# Design review: a nanobody against Cc-CdtC

The starting design is a 119-residue nanobody (VHH) that the prediction cannot place with confidence on its target, the cytolethal distending toxin subunit Cc-CdtC. All structures and binding changes described here are computed, not observed in experiments.

Target sequence: MKKFFILLFALLSFLKAEPSLDELADFTPMFAIRSLETGISLSPFRKTSKRLEDQNWFLKEIVANDELKARDMHAKDLPFGYVQFISPRGDDICLAVLSEKSFGTKSCKQDLQDGTMQTIFSIIPMTNGSIQIRSLTNGGNQCMSTFPDSSIAIENRFGLGEYLLDRSIVTVLSKLFFFSPAIIEASAIY

Starting nanobody: QLQLVESGGGLVQPGGSLRLSCEASGFTVSSNNMGWYRQAPGKQRELVAFIYFRGTTSYADSVKGRFTISRDNAKNTVYLQMNSLRPEDTAIYYCAASVTDRYEAKMYWGKGTPVTVSS

Computed backbone of the complex, before any changes:
């Protein structure tokens, strides 16, 4: 990763360079993140894009350094690493926490540089095979959550809830997620 | 229009104290992530102290126990109380906020306020 930062600085001088095969090989296959409670995809684009593909993500692992670990209150207790979720709209468009009740995007590179940790998550495996998606925003004690609204059964709010340290608590469905194949043509539950 | 206006910088002797202020307009400090950054001559800008929208604070190791970030929501202002100042704290101090523009977060910066710690 230290070599990657030096390489990144050099890459800024090549503003129009096409992605190398090595860069393409670093991306995971495209996938959707779905609430275990509702089946609805986690995406800020559900209402703002007509392209179903925009509800999917690529995953990029972030190699933790001492600065990032110092910002995570759970770094000593949780050995699961850190990730960014990259939109198919562009390789510097990351899923970001905007507030307790709002998600959107932020530049992946800018967030790493400015230290706000809005785009950095830790995926926590639960004992039933689901995951919590822990956000490093606010020091790392919150996770992705749904907030069901009984008046709009097809439109759930995504936000931050309290992180569940006990990975065996699998009954709080609003905080549990799973990865699924990418949404291309098949209608998702909205 | 978004603005961040720093004040309170100046010349101070080692061991002294300063309080920096950052008045925000165009958004509310209680709903956004805000922080203080500093840049010494010839060095990269570094995070000094940060307050998240929920109120949790974080500090660089070099300033822990000496600096305190706080906010006054009624005045829409964020403060940095700097105690036990050292010559290595000499820098231009910037206030910054991560603010949503539509569905994208962007960083906004003040002009900076210089702090010099010297005998």
């Amino acid at each position: 990763m230290k070599k990657f930062f030096i390489l990144l600085f050099a890459l800024l001088s090549f503003l129009k360079a096409e992605p190398s095969l090595d860069e393409l090989a670093d991306f995971t296959p495209m996938f959707a993140i779905r609430s275990l409670e509702t089946g609805i995809s986690l995406s800020p684009f559900r209402k703002t894009s007509k392209r179903l593909e925009d509800q999917n993500w690529f995953l990029k692992e972030i190699v933790a350094n001492d600065e990032l670990k110092a910002r995570d209150m759970h770094a000593k207790d949780l050995p699961f690493g850190y990730v960014q979720f990259i939109s198919p709209r562009g390789d510097d468009i990351c899923l970001a926490v905007l507030s307790e009740k709002s998600f959107g995007t932020k530049s992946c590179k800018q967030d790493l540089q400015d230290g706000t940790m809005q785009t950095i998550f830790s995926i926590i495996p639960m004992t039933n095979g689901s995951i919590q998606i822990r956000s490093l925003t606010n020091g790392g004690n919150q996770c992705m959550s749904t907030f069901p609204d009984s008046s709009i059964a097809i439109e759930n709010r995504f936000g931050l809830g309290e992180y569940l340290l006990d990975r065996s608590i699998v009954t709080v469905l609003s905080k549990l997620f799973f990865f699924s194949p990418a949404i291309i043509e098949a209608s998702a539950i909205y | 229009q978004l603005q961040l206006v720093e004040s309170g910088g100046g010349l101070v002797q080692p061991g002294g104290s300063l309080r920096l202020s950052c008045e925000a307009s165009g958004f509310t400090v209680s709903s956004n992530n805000m922080g203080w950054y500093r840049q010494a001559p010839g060095k990269q800008r570094e995070l000094v102290a940060f307050i998240y929208f929920r109120g949790t604070t974080s500090y660089a190791d070099s300033v822990k126990g000496r600096f305190t970030i706080s906010r006054d929501n009624a005045k829409n202002t964020v403060y940095l109380q700097m105690n036990s100042l050292r010559p290595e704290d000499t820098a231009i101090y910037y206030c910054a906020a991560s603010v949503t523009d539509r569905y994208e977060a962007k960083m906004y910066w003040g002009k900076g306020t210089p702090v010099t710690v010297s005998s």

Numbering runs sequentially along each chain rather than following an antibody scheme. Each mutant is built from, and compared with, the best design so far, called the incumbent.

## 1. Ser58 to Gly

Binder Ser58, in CDR2, has no assignable contacts while the pose is uncertain. For this binder, Ser58 to Gly is predicted to hinder binding. The mutant also lacks a reliable pose, so contacts cannot explain the decline. The starting design remains the incumbent.

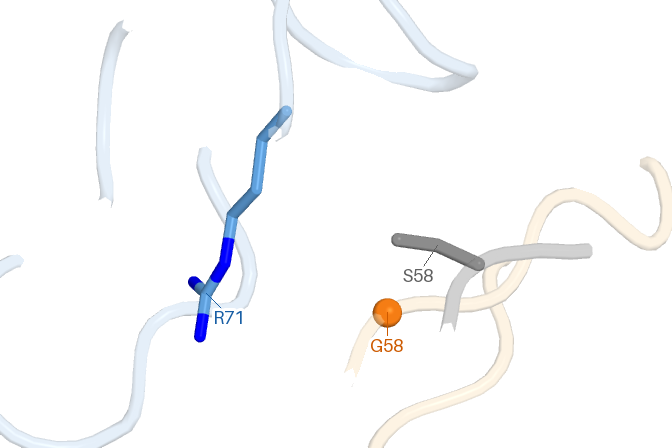
Binder Ser58 to Gly near target Arg71, with the old side chain in gray, the new residue in orange and the target in blue. Only one of the repeated predictions is pictured each time, with dashes for its possible hydrogen bonds; some don't hold up in repeat predictions, and the text doesn't count them.

## 2. Met107 to Pro

Binder Met107, in CDR3, likewise has no defined partner. Predicted affinity after Met107 to Pro is reduced. The placement stays unresolved. Proline restricts the backbone and removes an amide hydrogen, which may suit this loop poorly. Met107 stays.

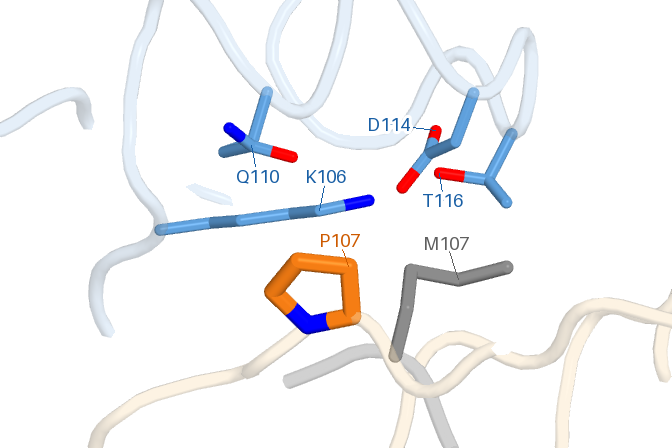
Binder Met107 to Pro, with target Lys106, Gln110, Asp114 and Thr116.

## 3. Ser58 to Tyr

Binder Ser58, still without assignable contacts, becomes an aromatic residue. For the Ser58 to Tyr mutant, computed affinity improves greatly. The nanobody now takes a definite pose, with Tyr58 against target Arg71. A broad ring is a good partner for arginine's flat guanidinium group and may anchor this edge of the interface. This mutant becomes the incumbent.

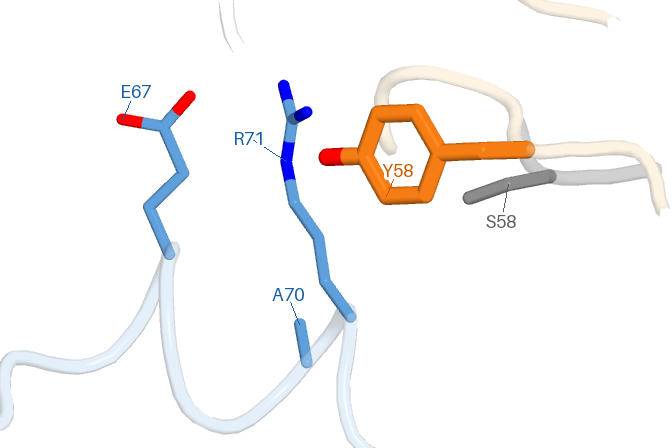
Binder Ser58 to Tyr, with target Glu67, Ala70 and Arg71.

## 4. Asn33 to Tyr

Binder Asn33, in CDR1, only grazes target Gln118. The Asn33 to Tyr substitution is about neutral for predicted affinity. Tyr33 hydrogen-bonds to the backbone of target Val97 and lies against Leu98, Gln118 and Thr137, while binder Phe53 loses its contact with Thr137. The gains and the loss may offset each other. The incumbent keeps Asn33.

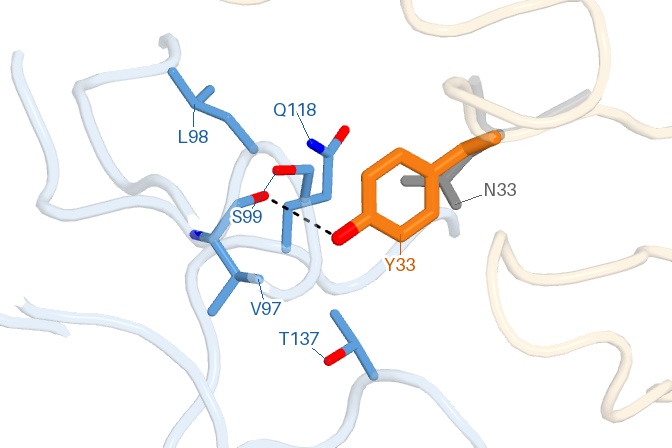
Binder Asn33 to Tyr, with target Val97, Leu98, Gln118 and Thr137.

## 5. Tyr52 to Thr and Arg102 to Gly

Binder Tyr52, in CDR2, rests on target Thr137 and Asn138, and binder Arg102, in CDR3, brushes target Leu98. With both mutations, the binder outperforms the incumbent in the prediction.

Thr52 hydrogen-bonds to target Asn138, and Gly102 makes no lasting contact. A small hydroxyl side chain may fit this polar loop better than a ring, or glycine may ease the bend in CDR3. The effects cannot be separated, and both mutations carry forward.

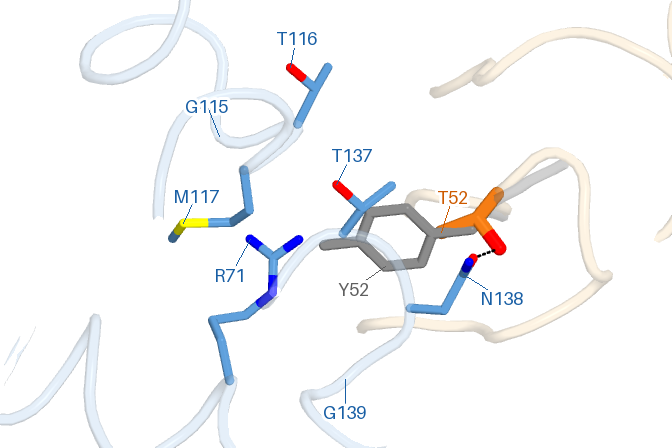
Binder Tyr52 to Thr, with target residues including Thr116, Thr137 and Asn138.

## 6. Thr100 to Leu

Binder Thr100, in CDR3, sits against target Leu98. For this binder, Thr100 to Leu is expected to hinder binding severely. The complex no longer has a dependable pose. Although the neighbor is hydrophobic, leucine may be too long for the space, or the loop may rely on threonine for its shape. Thr100 stays.

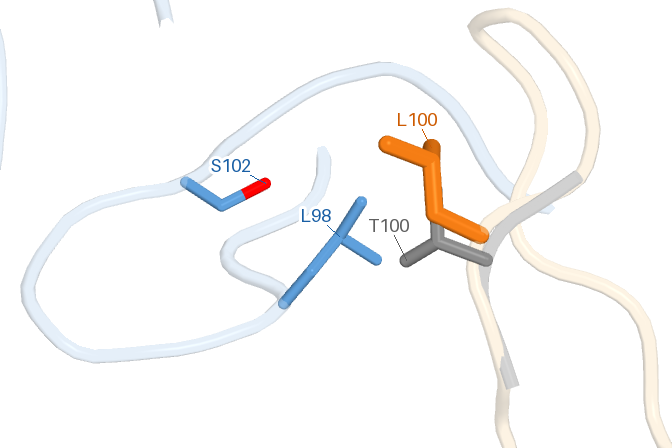
Binder Thr100 to Leu, with target Leu98 and Ser102.

## 7. Phe50 to His and Arg54 to Tyr

In CDR2, binder Phe50 contacts target Thr116. Binder Arg54 forms salt bridges with target Glu100 and Glu162 and lies along Asn138 and Gln142. Modelled affinity after the two mutations is sharply reduced.

His50 only skims target Arg71 and Gly115. Tyr54 contacts target Glu100, Asn138 and Gln142, hydrogen-bonding to the last, but the salt bridges are gone. The hydrogen bond to target Asn138 also passes from binder Thr52 to Thr56. Lost charge pairing and lost hydrophobic packing are both plausible causes. Neither mutation is kept.

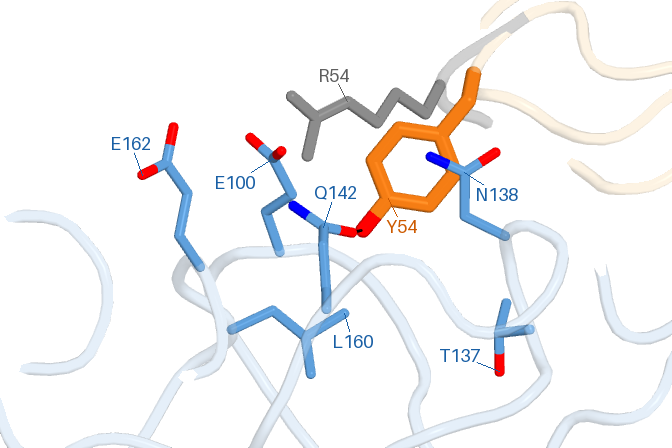
Binder Arg54 to Tyr, with target Glu100, Asn138, Gln142 and Glu162.

## 8. Tyr58 to Val and Ala105 to Glu

Binder Tyr58 leans on target Arg71. Binder Ala105, in CDR3, shares a backbone hydrogen bond with target Thr105 and touches Lys106. For this double mutant, predicted affinity declines steeply.

No reliable pose remains. Valine may fall short of the arginine, and glutamate may crowd the paired backbones despite the nearby positive lysine. Either could be responsible, and the incumbent stands.

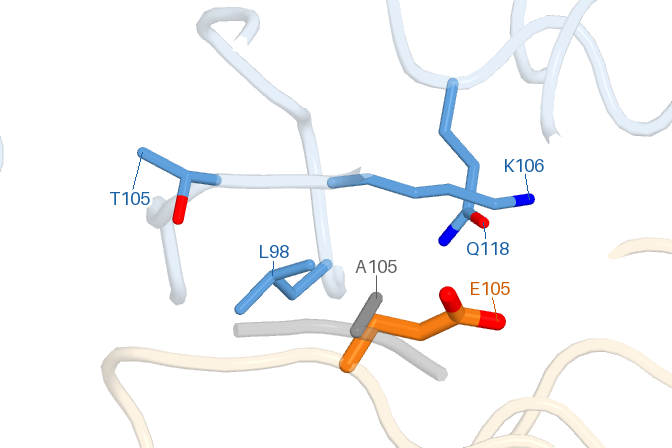
Binder Ala105 to Glu, with target Leu98, Thr105, Lys106 and Gln118.

## 9. Arg54 to Lys and Glu104 to Asn

Binder Arg54 pairs with target Glu100 and Glu162, while binder Glu104, in CDR3, has only marginal contact with target Thr105. The double substitution greatly reduces computed affinity.

The pose becomes uncertain, which the earlier contacts do not explain: lysine keeps the positive charge, and Glu104 hardly engages the target. An effect of asparagine on CDR3 shape is possible but not isolated here. The pair is dropped.

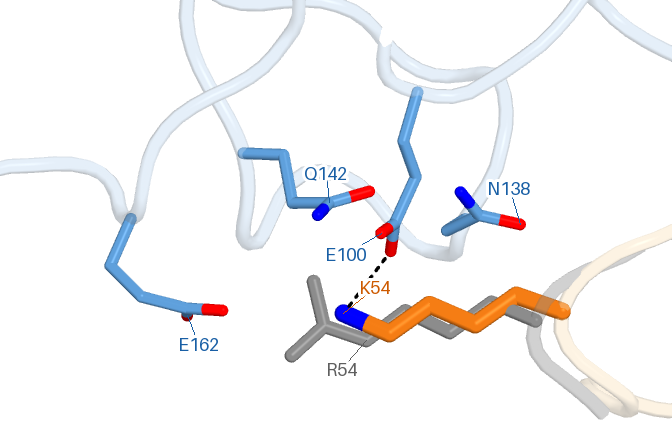
Binder Arg54 to Lys, with target Glu100, Asn138, Gln142 and Glu162.

## 10. Asn33 to Tyr and Arg54 to Lys

Binder Asn33 lightly touches target Gln118, and binder Arg54 bridges the two target glutamates. Assessed with both mutations, the binder is predicted to outperform the incumbent.

Tyr33 lies across target Thr116, Gln118 and Thr137 and hydrogen-bonds to Thr137, which binder Phe53 no longer contacts. Lys54 keeps the salt bridge to target Glu100 and the packing against Asn138 and Gln142, but not the bridge to Glu162.

Tyr33 alone is neutral in the earlier background of mutant 4, so the gain may come from lysine, from the pair or from the changed surroundings. Since lysine is acceptable here, suspicion in mutant 9 shifts toward Asn104. Tyr33 and Lys54 both enter the incumbent.

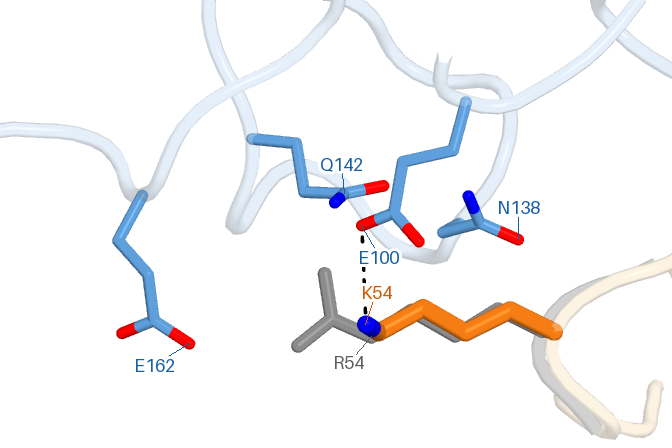
Binder Arg54 to Lys among target Glu100, Asn138, Gln142 and Glu162.

## 11. Glu104 to Tyr and Ala105 to Thr

Binder Glu104 grazes target Thr105, while binder Ala105 bonds to that residue's backbone and contacts target Lys106. For this binder, the two mutations strongly hinder predicted binding.

The mutant cannot be placed reliably. A branched side chain at binder position 105 may disturb the close backbone pairing, although the bulky tyrosine beside it could also contribute. Neither carries forward.

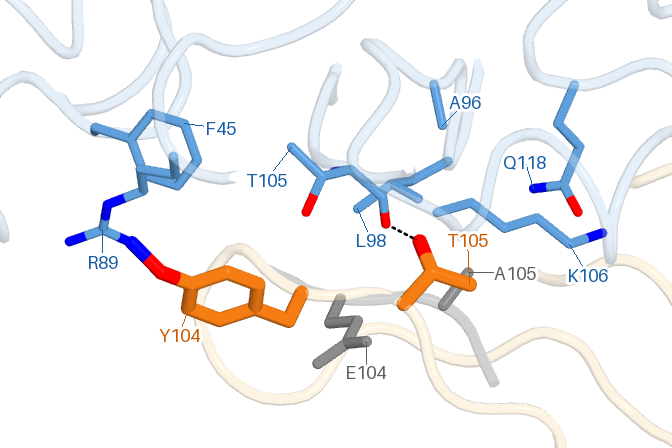
Binder Ala105 to Thr and Glu104 to Tyr, with target residues including Leu98, Thr105, Lys106 and Gln118.

## 12. Tyr33 to Thr and Glu104 to Ser

Binder Tyr33 covers target Thr116, Gln118 and Thr137, with a hydrogen bond to the last, and binder Glu104 just reaches target Thr105. Expected affinity after both mutations is essentially unchanged.

Thr33 keeps only the contact with target Thr116, Ser104 brushes target Leu98 and Thr105, and binder Phe53 regains target Thr137. Binder positions 33 and 53 appear able to cover for each other there. Neither the ring at 33 nor the charge at 104 seems essential. The incumbent is retained.

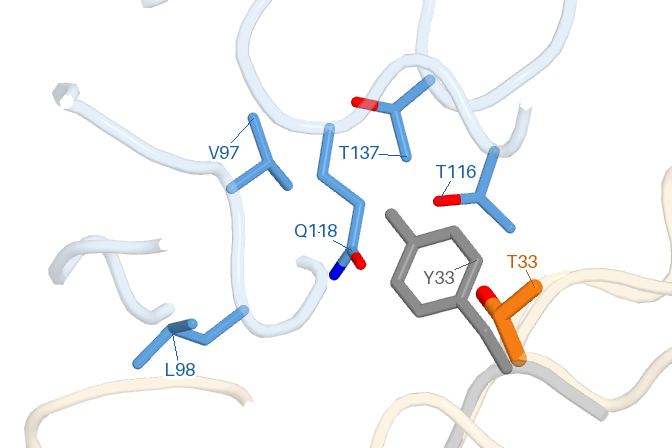
Binder Tyr33 to Thr, with target Val97, Leu98, Thr116, Gln118 and Thr137.

## 13. Phe53 to Ile and Tyr58 to Phe

Binder Phe53, in CDR2, spreads over target Val97, Ser99 and Glu100, and binder Tyr58 meets target Arg71. For this mutant, modelled affinity declines sharply.

Phe58 still contacts the arginine, but Ile53 only skims target Leu98 and Asn138. Binder Lys54 also loses target Gln142, and binder Thr56 loses target Asn138. The contacts suggest that removing the ring at 53 loosens CDR2, though the missing hydroxyl at 58 may matter too. Both mutations are discarded.

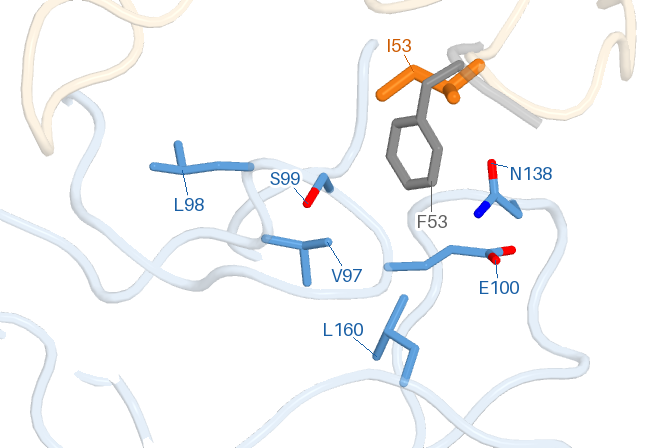
Binder Phe53 to Ile, with target Val97, Leu98, Ser99, Glu100 and Asn138.

## 14. Thr52 to His

Binder Thr52 hydrogen-bonds to target Asn138. The Thr52 to His substitution reduces predicted affinity.

His52 rests against target Thr137 and Asn138, as tyrosine does at this position, and binder Thr56 takes over the hydrogen bond. Nearby, binder Tyr33 loses its bond to target Thr137, and binder Phe53 and Lys54 lose target Val97 and Gln142, respectively. A ring here probably pushes its neighbors out of place, which is consistent with mutant 5. Thr52 stays.

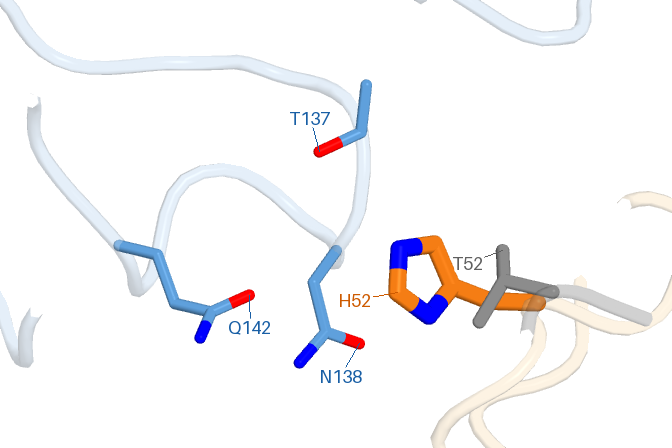
Binder Thr52 to His, with target Thr137, Asn138 and Gln142.

## 15. Tyr58 to Gln and Ser98 to Asp

Binder Tyr58 lies against target Arg71, and binder Ser98, in CDR3, hydrogen-bonds to target Gln118. With both mutations, the binder falls far below the incumbent in the prediction.

No trustworthy pose emerges. Glutamine gives up the aromatic surface, while aspartate may bring an unfavorable charge near target Asp114. Either could account for the loss, and neither is kept.

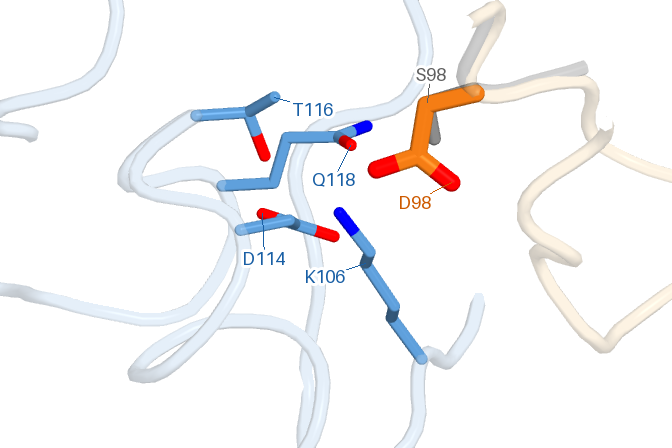
Binder Ser98 to Asp, overlaid on the incumbent's pose, with target Lys106, Asp114, Thr116 and Gln118.

## 16. Ser98 to Asp and Met107 to Gln

Binder Ser98 bonds to target Gln118, and binder Met107 nestles among target Lys106, Gln110 and Asp114. For this binder, the pair is computed to hinder binding severely.

The placement is again unresolved. Asp98 is shared with mutant 15, making it a suspect, but it is not tested alone. Polar glutamine may also replace methionine poorly against the carbon portions of those target side chains. The incumbent is unchanged.

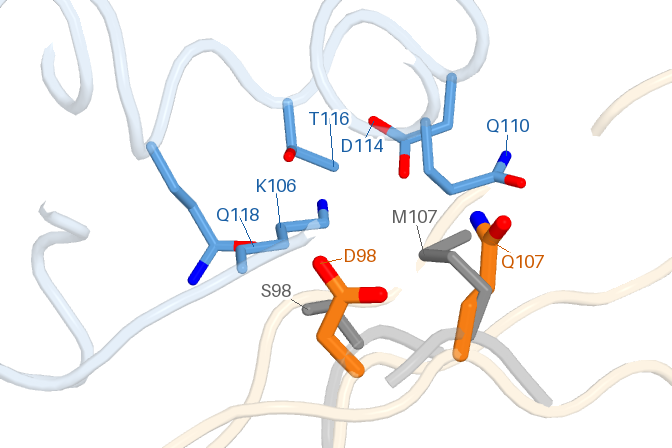
Binder Ser98 to Asp and Met107 to Gln, overlaid on the incumbent's pose, with target Lys106, Gln110, Asp114 and Gln118.

## 17. Tyr58 to Asn and Ala105 to Leu

Binder Tyr58 contacts target Arg71, and binder Ala105 sits along target Thr105 and Lys106. Predicted affinity after these mutations is greatly reduced.

Asn58 touches and hydrogen-bonds to the arginine. Leu105 keeps alanine's contacts and adds target Leu98 and Gln118, and binder Phe53 gains target Thr137. However, binder Tyr33 loses its bond to Thr137, and binder Met107 loses target Gln110. Added contacts need not mean a better fit: leucine may shift the interface, and a hydrogen bond may not repay the lost ring. Neither mutation is adopted.

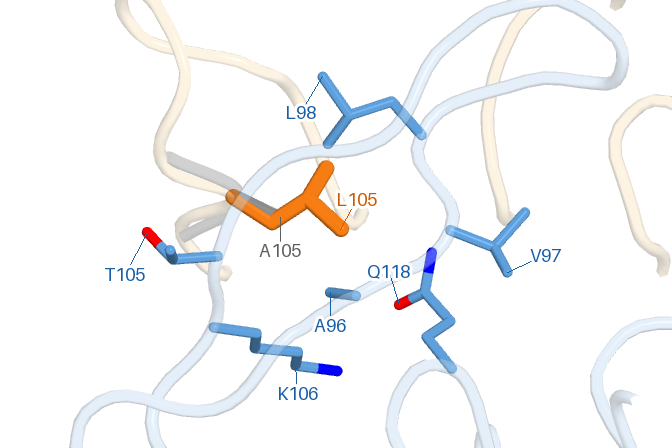
Binder Ala105 to Leu, with target Leu98, Thr105, Lys106 and Gln118.

## 18. Tyr103 to Met and Ala105 to Tyr

In CDR3, binder Tyr103 and Ala105 both form backbone hydrogen bonds with target Thr105, and they contact target Thr48 and Lys106, respectively. For this double mutant, computed affinity declines steeply.

The nanobody has no settled pose. Removing one ring and adding another at a probably tight position may disrupt the backbone pairing, though neither effect is isolated. The incumbent stands.

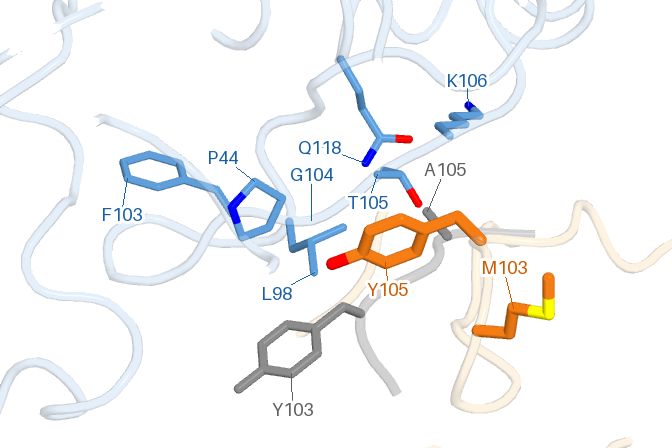
Binder Tyr103 to Met and Ala105 to Tyr, overlaid on the incumbent's pose, with target residues including Pro44, Leu98, Thr105 and Lys106.

## The best design and what Cc-CdtC favors

Mutant 10 is the best design overall, with a confident modelled interface and far better predicted binding than the start. It carries Asn33 to Tyr, Tyr52 to Thr, Arg54 to Lys, Ser58 to Tyr and Arg102 to Gly.

Final nanobody: QLQLVESGGGLVQPGGSLRLSCEASGFTVSSNYMGWYRQAPGKQRELVAFITFKGTTYYADSVKGRFTISRDNAKNTVYLQMNSLRPEDTAIYYCAASVTDGYEAKMYWGKGTPVTVSS

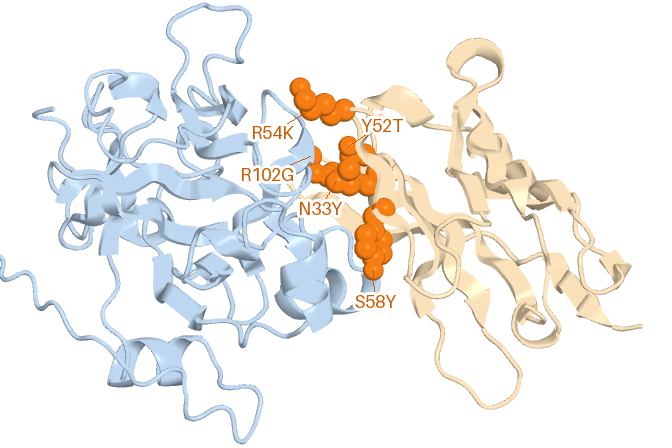
The whole final complex, with the target in pale blue, the binder in pale orange and side chains that differ from the start as orange spheres.

In CDR2, the predictions most clearly favor tyrosine at binder position 58, against target Arg71. They also favor a small hydrogen-bonding residue at 52, where threonine meets target Asn138. Paired mutations give less direct support for phenylalanine at 50 against target Thr116, phenylalanine at 53 over target Val97 and Ser99, and a positive charge at 54 facing target Glu100.

In CDR3, the predictions favor keeping the backbone pairing of binder Tyr103 and Ala105 with target Thr105. Compact residues appear to suit the nearby positions, with binder Ser98 at target Gln118 and binder Thr100 at target Leu98, while binder Met107 supplies flexible, nonpolar packing around target Lys106. Binder position 33 is more permissive, accommodating tyrosine or threonine. Framework Tyr37 bonds to the backbone of target Asp114, but its importance is untested.

The predictions argue against histidine at binder position 52, glycine at 58, leucine at 100 and proline at 107. On the evidence of double mutants alone, they also discourage aspartate at 98, anything larger than alanine at 105, and giving up the aromatic packing or positive charge of CDR2.